The target was coenzyme PQQ synthesis protein D from Terrisporobacter, or possibly one domain of it. Its binding site combined helices, strands and loops, and offered both hydrophobic and acidic side chains.

Target sequence: MEIKKDFNLRKIAGEYILMPKNTSQKGYNGLISLNEVEALVWENLEECKSEEEMISLITNRYNIKKSDAKKDLGDFLKQLEAADII

The starting binder, a nanobody: QVQLVESGGGLVQAGGSLRLSCAASGNIGSSYTMGWYRQTPGSQRELVATISYRRFSSAGNTNYVDSVKGRFTISGDNAKNTVYLQMSSLKPEDTAVYYCNLENYFPILGESYDYWGQGTQVTVSS

Structure prediction before any mutation:
């Protein structure tokens, strides 16, 4: 999976925040809040080679049903694509 | 597009119980709040109970207005995109039209969308 926009992932006050490296990038509108599992997915986007590998990463670390993880991962990636982040 | 269908209303004696359901259909994301508001003629809709879901969450977070705590219970069946309001120890003051609400959140896009049901009448006689 290719990341098209540069972000720093930072944990601030118990929340995960994607912070833009370059605020002048077009199509970009500020800070994105992520929960713990979404942050895990973000950190592994470029290294995981398949959706199924990512689902396994999630279910190995969190008590989440595989079907729920698949549905929620798909929704998360779709929103990233719609925002032109990936 | 999301549509909401409420059911389970009706006439009940004070002290009785009713169970409302709200089934959502359409493109519902993984982050949303569903719940119930109620309204009497001449008044604004008031929150009754909500349940909120976020991506990768194992359970929903519930919230209630004080006047129904201990009497009403909201629950969800996330696989069916359906929420239920179990209403117990009903009082004449609970008489209202009950509306289902769904707020879809798309936080990466910075967008949210509200949807409302048509309402179901609950009438509690003394």
């Amino acid at each position: 999976m290719e990341i098209k926009k540069d972000f720093n992932l930072r944990k601030i006050a118990g929340e995960y925040i994607l912070m833009p490296k370059n605020t002048s990038q077009k199509g970009y509108n500020g800070l994105i809040s992520l929960n713990e599992v979404e942050a895990l997915v973000w950190e592994n986007l470029e290294e995981c080679k398949s959706e199924e590998e990512m689902i396994s990463l999630i279910t190995n670390r969190y008590n989440i049903k595989k079907s729920d993880a698949k549905k929620d991962l798909g929704d998360f990636l779709k929103q990233l694509e719609a925002a032109d982040i990936i | 597009q999301v549509q909401l269908v409420e059911s389970g209303g009706g006439l009940v004696q004070a002290g009785g119980s009713l169970r409302l359901s709200c089934a959502a259909s359409g493109n519902i994301g993984s982050s949303y709040t569903m719940g119930w508001y109620r309204q009497t003629p001449g008044s604004q809709r008031e929150l009754v109970a909500t349940i909120s879901y976020r991506r990768f969450s194992s359970a929903g977070n519930t919230n209630y207005v004080d006047s129904v705590k201990g009497r009403f219970t909201i629950s969800g069946d996330n696989a069916k995109n359906t929420v239920y309001l179990q209403m117990s120890s009903l009082k004449p003051e609970d008489t209202a039209v009950y509306y289902c609400n769904l707020e879809n959140y798309f936080p990466i896009l910075g967008e949210s969308y509200d949807y409302w049901g048509q309402g179901t009448q609950v009438t509690v006689s003394s």

Residues are numbered sequentially along each chain, not by an antibody scheme. All structures and binding changes here were predicted by computation, and none was observed experimentally. Each round tested one binder mutation against the best design so far.

## Round 1: R55K

Arg55 in CDR2 formed salt bridges with the target's Glu38 and Asp75, made a backbone hydrogen bond to Asn35 and lay against Asp72 and Phe76. If R55K were made, the model predicted, binding would be compromised. Lysine held only Glu38, probably because its single amino group could not span the acids as arginine's broad guanidinium did. Arginine stayed.

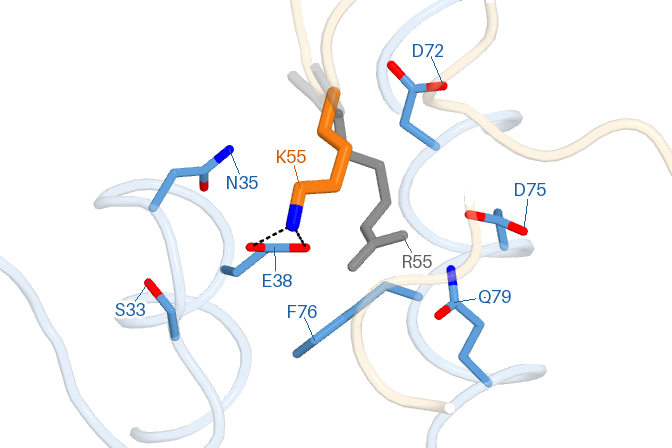
R55K near the target's Asn35, Glu38 and Asp75, with the old side chain gray, the new one orange and target residues blue. These views use one predicted model apiece and draw its polar contacts as dashes; the description keeps to bonds found in a majority of the models.

## Round 2: I108F

Ile108 in CDR3 rested on the target's Ile32, Phe76, Gln79 and Leu80. For the I108F variant, predicted affinity stayed about level. The ring reached target Leu18 and Ile85 but left Gln79. Binder Arg54 gained bonds to target Ser33 and Glu38, while binder Ser30 lost its hydrogen bond to target Asp72. Gains and losses may have cancelled, and isoleucine remained.

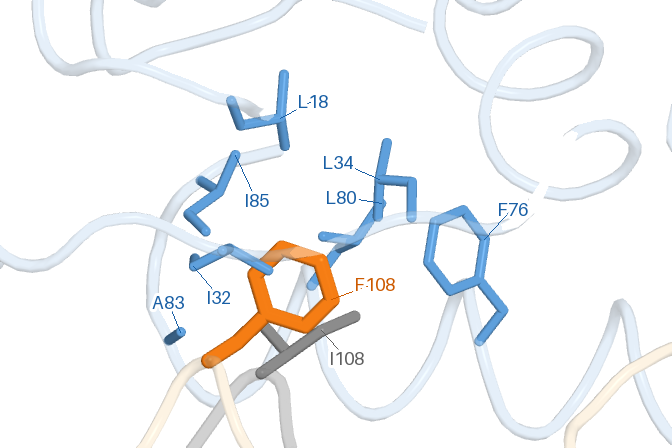
I108F among the target's Leu18, Ile32, Phe76, Leu80 and Ile85.

## Round 3: F56N

Phe56 in CDR2 sat among the target's Val37, Glu38, Ile58, Ile64 and Leu73, with a backbone hydrogen bond to Asp72. F56N produced far looser predicted binding. The model found no reliable placement for the binder, plausibly because a small polar amide could not fill this largely hydrophobic pocket. The mutation was dropped.

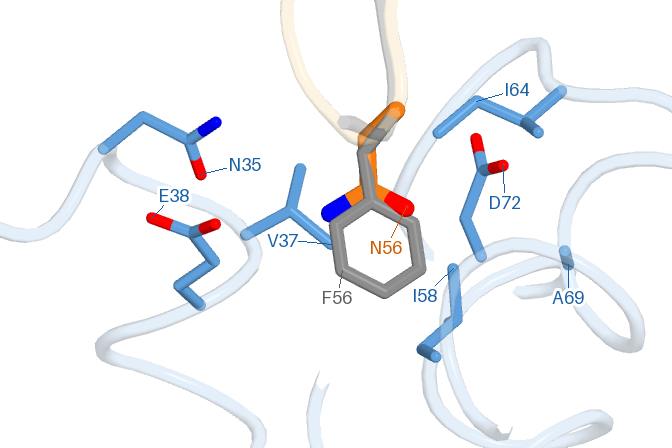
F56N laid onto the earlier pose, near the target's Val37, Ile58 and Ile64.

## Round 4: L109I

Leu109 in CDR3 covered the target's Ala82 and Ala83. The computed outcome of L109I was negative for binding. Isoleucine touched the same alanines, so the contacts did not explain the loss. Leucine was retained.

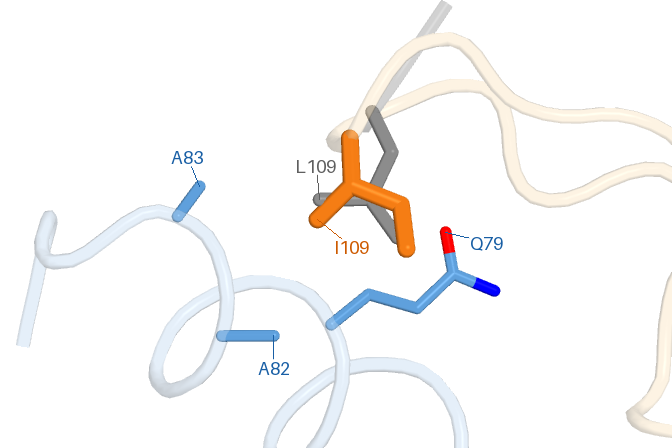
L109I beside the target's Ala82 and Ala83.

## Round 5: S30W

Ser30 in CDR1 lay against the target's Asp72 and Asp75, hydrogen bonding to the former. With S30W, the modelled association deteriorated sharply. No dependable pose emerged, suggesting that an indole was too bulky so close to the helix. Serine stayed.

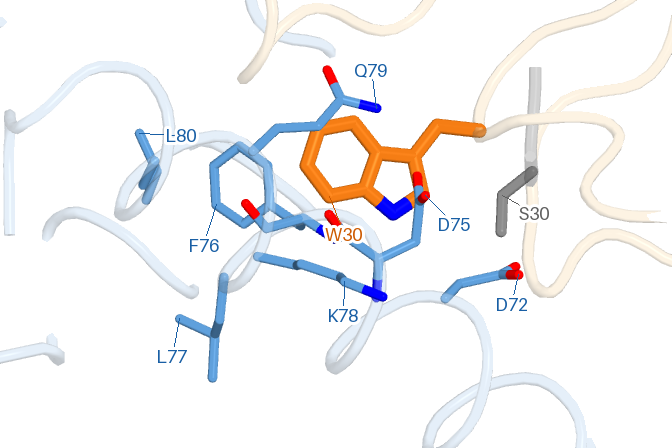
S30W laid onto the earlier pose, near the target's Asp72, Asp75 and Phe76.

## Round 6: F56M

The binder's Phe56 occupied the pocket lined by target Val37, Ile58 and Leu73. In the event of F56M, affinity was expected to decrease steeply. The binder's position became uncertain. Methionine is hydrophobic but flexible, so the pocket apparently needed a particular shape as well as a nonpolar occupant. Phenylalanine remained.

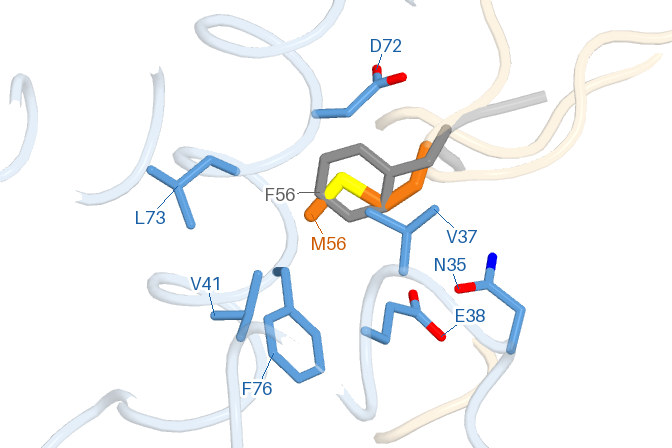
F56M near the target's Val37, Val41 and Leu73.

## Round 7: F106Y

Phe106 in CDR3 leaned on the target's Gln79. If F106Y were made, binding would probably improve, according to the model. Tyrosine touched the same residue. Its hydroxyl might suit a polar neighbourhood, but no new contact accounted for the gain. Tyr106 was carried forward.

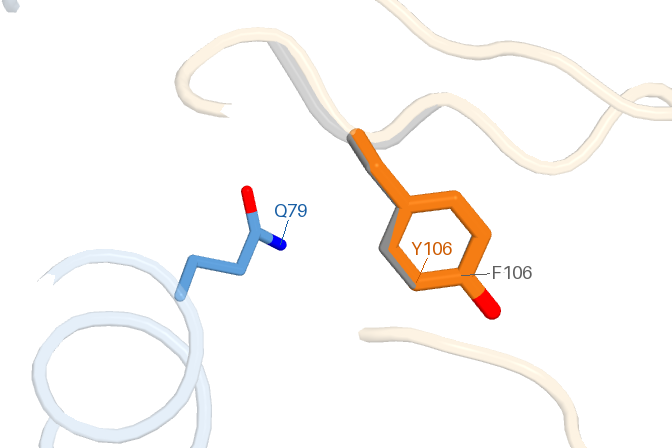
F106Y beside the target's Gln79.

## Round 8: I108F

In the binder now carrying Tyr106, Ile108 still met the target's Ile32, Phe76, Gln79 and Leu80. For the I108F variant, computed affinity held roughly steady. The ring again added target Leu18 and Ile85, while binder Ser30 switched its hydrogen bonding from target Asp72 to Asp75, and binder Phe56 lost touch with target Ile64. This looked like another even trade, and it was not adopted.

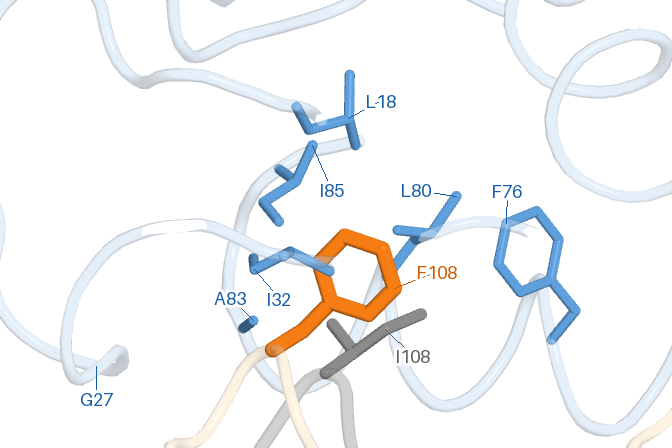
I108F with the target's Leu18, Ile32, Phe76 and Ile85.

## Round 9: G29T

Gly29 in CDR1 only grazed the target's Lys71 and Asp75. G29T produced tighter predicted binding. Threonine itself merely brushed target Asp75 and Gln79, but backbone hydrogen bonds appeared from binder Ser30 to Asp75 and from binder Tyr105 to Gln79. Replacing flexible glycine may have steadied the loop and its neighbours. Thr29 joined the design.

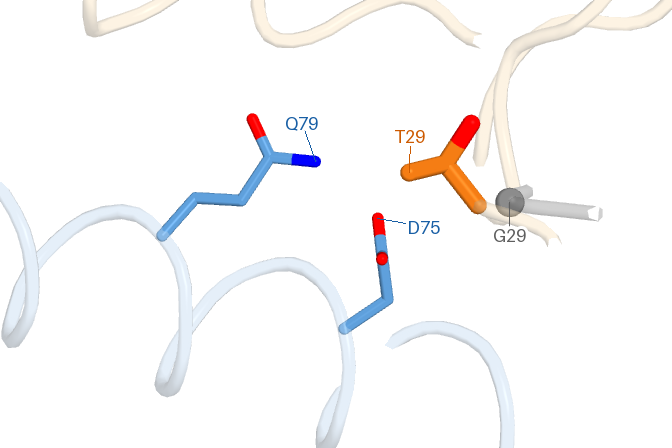
G29T near the target's Asp75 and Gln79.

## Round 10: S30K

The binder's Ser30 now hydrogen bonded to target Asp72 and, through the backbone, to Asp75. The computed outcome of S30K was strongly negative for binding. Despite its complementary charge, lysine only lay against the aspartates. Those hydrogen bonds vanished, as did the one from binder Tyr105 to target Gln79. Size probably mattered more than charge, and serine was kept.

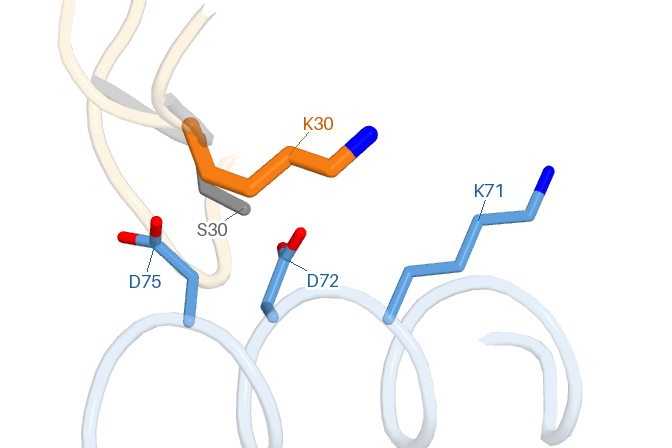
S30K beside the target's Lys71, Asp72 and Asp75.

## Round 11: S30N

The binder's Ser30, tucked against target Asp72 and Asp75, was next replaced by asparagine. With S30N, the predicted association weakened greatly. Asparagine hydrogen bonded to target Asp72 and the backbone of Lys71, but lost the backbone bond to Asp75. As with tryptophan and lysine, a larger side chain seemed to spoil the close fit. Serine remained.

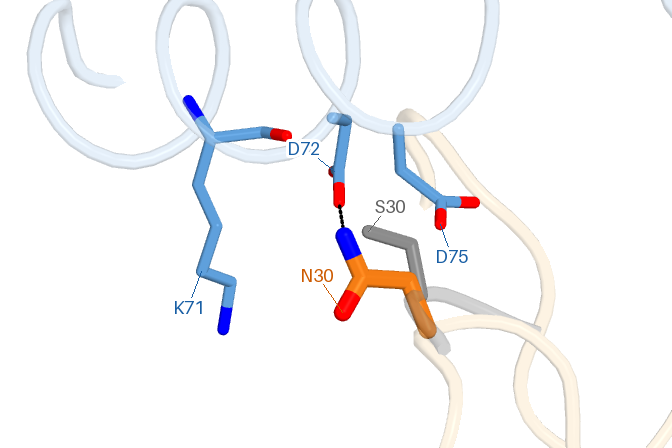
S30N with the target's Lys71, Asp72 and Asp75.

## Round 12: Y106F

The binder's Tyr106 rested on target Gln79. In the event of the reversion Y106F, affinity was expected to stay about the same. Phenylalanine kept that contact, and binder Ser30 gained a hydrogen bond to target Lys71. The hydroxyl thus seemed dispensable once Thr29 was present, although tyrosine stayed in the design.

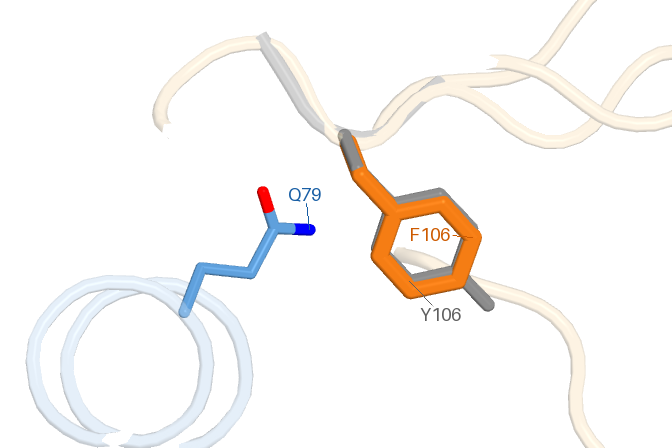
Y106F beside the target's Gln79.

## Round 13: F56P

The binder's Phe56 combined pocket packing with a backbone hydrogen bond to target Asp72. If F56P were made, predicted binding would be severely compromised. The binder shifted, putting proline against target Glu36, Val37, Tyr62 and Ile64, and binder Ser30 lost its bonds to both aspartates. Proline presumably could not replace the aromatic anchor, and it was discarded.

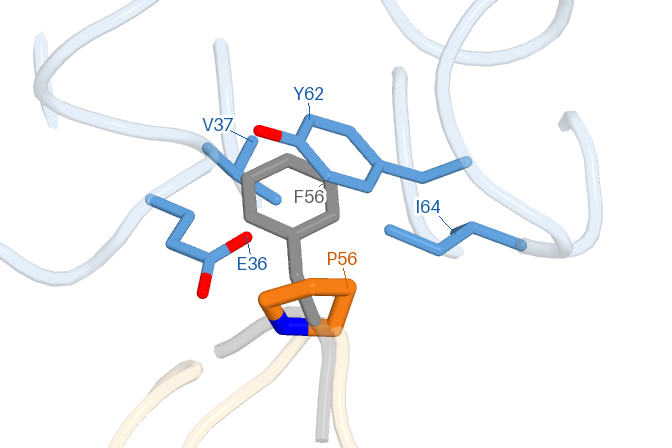
F56P near the target's Glu36, Val37, Tyr62 and Ile64, with the old binder laid onto the new pose.

## Round 14: S57G

Ser57 in CDR2 had no lasting contact with the target. For the S57G variant, modelled affinity was essentially unchanged. Glycine made no stable contact either, suggesting that this side chain contributed little. Serine was left in place.

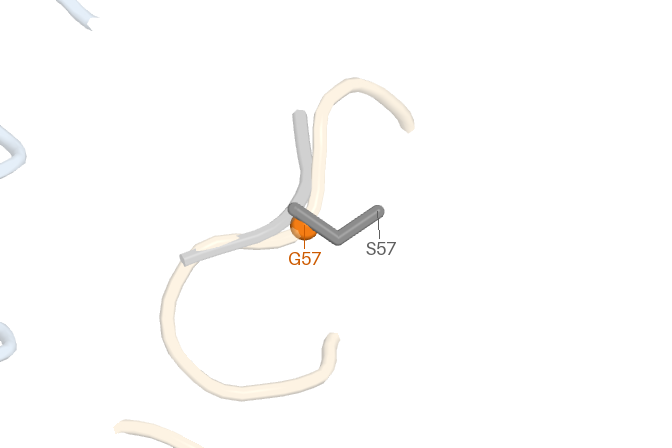
S57G, with no target residue close enough to be drawn.

## Round 15: F56Y

The ring of the binder's Phe56 was flanked by target Val37, Ile58, Ile64 and Leu73. F56Y produced much looser predicted binding. The model could not settle on a pose. The pocket probably had neither room nor a partner for a hydroxyl, so even this close relative did not displace phenylalanine.

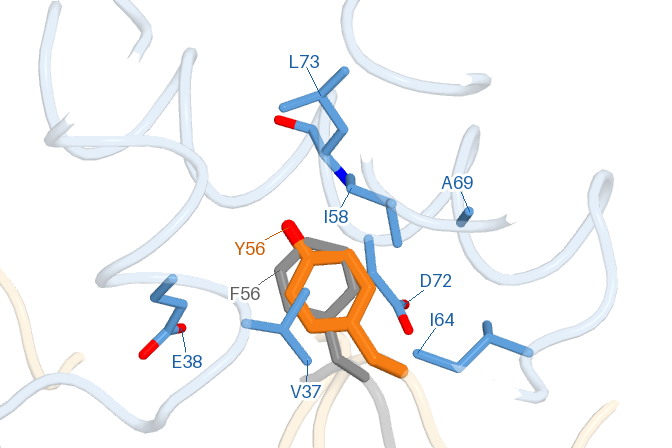
F56Y among the target's Val37, Ile58, Ile64 and Leu73.

## Round 16: T29H

The binder's Thr29 lightly touched target Asp75 and Gln79. The computed outcome of T29H was heavily negative for binding. No trustworthy pose was found. Histidine may have crowded the helix or failed to shape the loop as compact, branched threonine did. Threonine stayed.

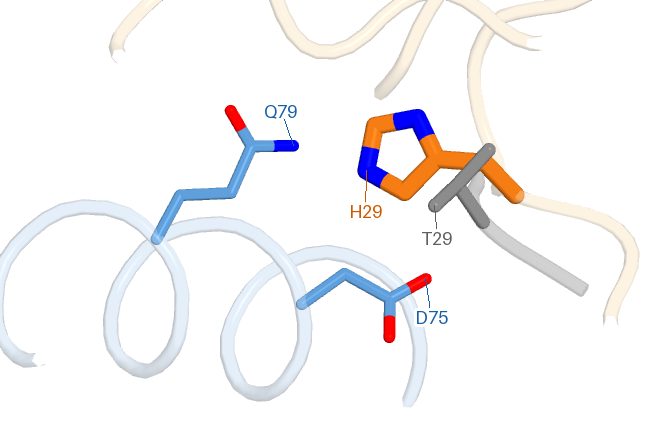
T29H near the target's Asp75 and Gln79.

## Round 17: R54H

Arg54 in CDR2 made no persistent target contact in the best design so far. With R54H, the modelled association deteriorated markedly. Histidine made none either, leaving the loss unexplained by contacts. One possibility was that arginine's charge attracted the acidic surface around target Glu38. Arginine was retained.

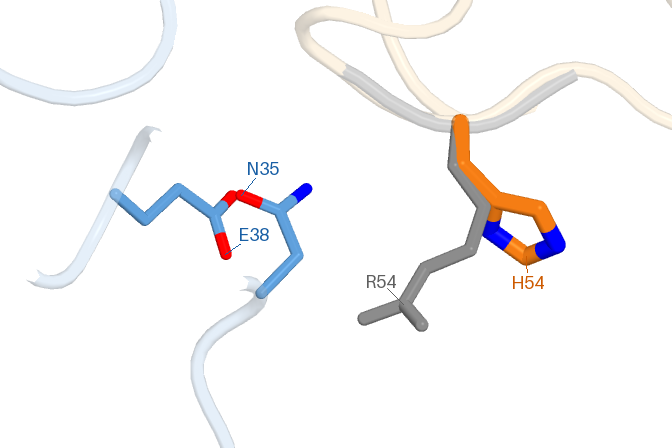
R54H near the target's Asn35 and Glu38.

## Round 18: I108F

With Thr29 and Tyr106 both in the binder, Ile108 lay on target Ile32, Phe76, Gln79 and Leu80. In the event of I108F, affinity was now expected to increase. The ring exchanged Gln79 for target Ile85, while binder Arg54 engaged the target's Ser33 backbone, Asn35 and Glu38. Similar contacts had brought no gain in round 2, so they were not a full explanation. Thr29, the only difference from round 8, may have let the larger ring pay off. Phe108 was kept.

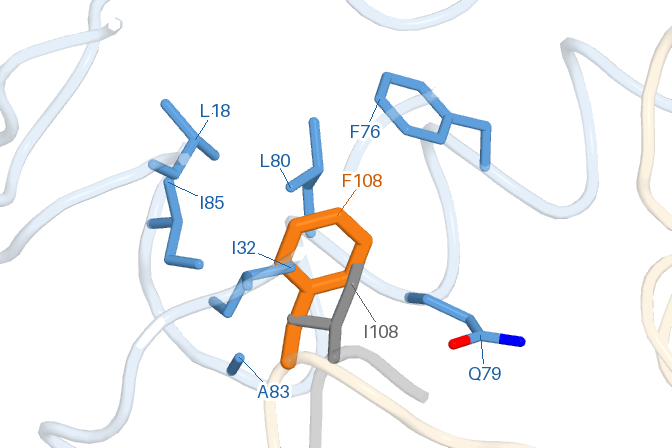
I108F among the target's Ile32, Phe76, Leu80 and Ile85.

## What the predictions favored

The best design overall combined G29T, F106Y and I108F. It had a confidently modelled interface and was predicted to bind far better than the starting nanobody.

Final sequence: QVQLVESGGGLVQAGGSLRLSCAASGNITSSYTMGWYRQTPGSQRELVATISYRRFSSAGNTNYVDSVKGRFTISGDNAKNTVYLQMSSLKPEDTAVYYCNLENYYPFLGESYDYWGQGTQVTVSS

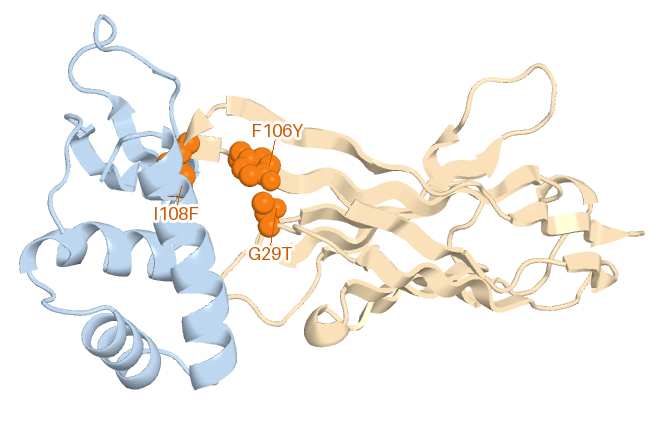
The final complex, with the target pale blue, the binder pale orange and side chains that differ from the start as orange spheres.

The predictions favored two hydrophobic anchors on the binder. Phe56 filled the target pocket around Val37, Val41, Ile58 and Leu73, and Phe108 covered target Ile32, Phe76, Leu80 and Ile85, although isoleucine did as well at 108 before Thr29 arrived. Nearby, binder position 106 accepted either phenylalanine or tyrosine against target Gln79, and position 109 preferred leucine beside target Ala83.

The polar part of the site favored binder arginines at 54 and 55, facing target Glu38 and, for Arg55, Asp75. It also favored compact binder residues, Thr29 and Ser30, along the helix bearing target Asp72 and Asp75. The predictions argued against larger side chains at those two positions, against histidine at 54, lysine at 55 or isoleucine at 109, and against every replacement tried for Phe56.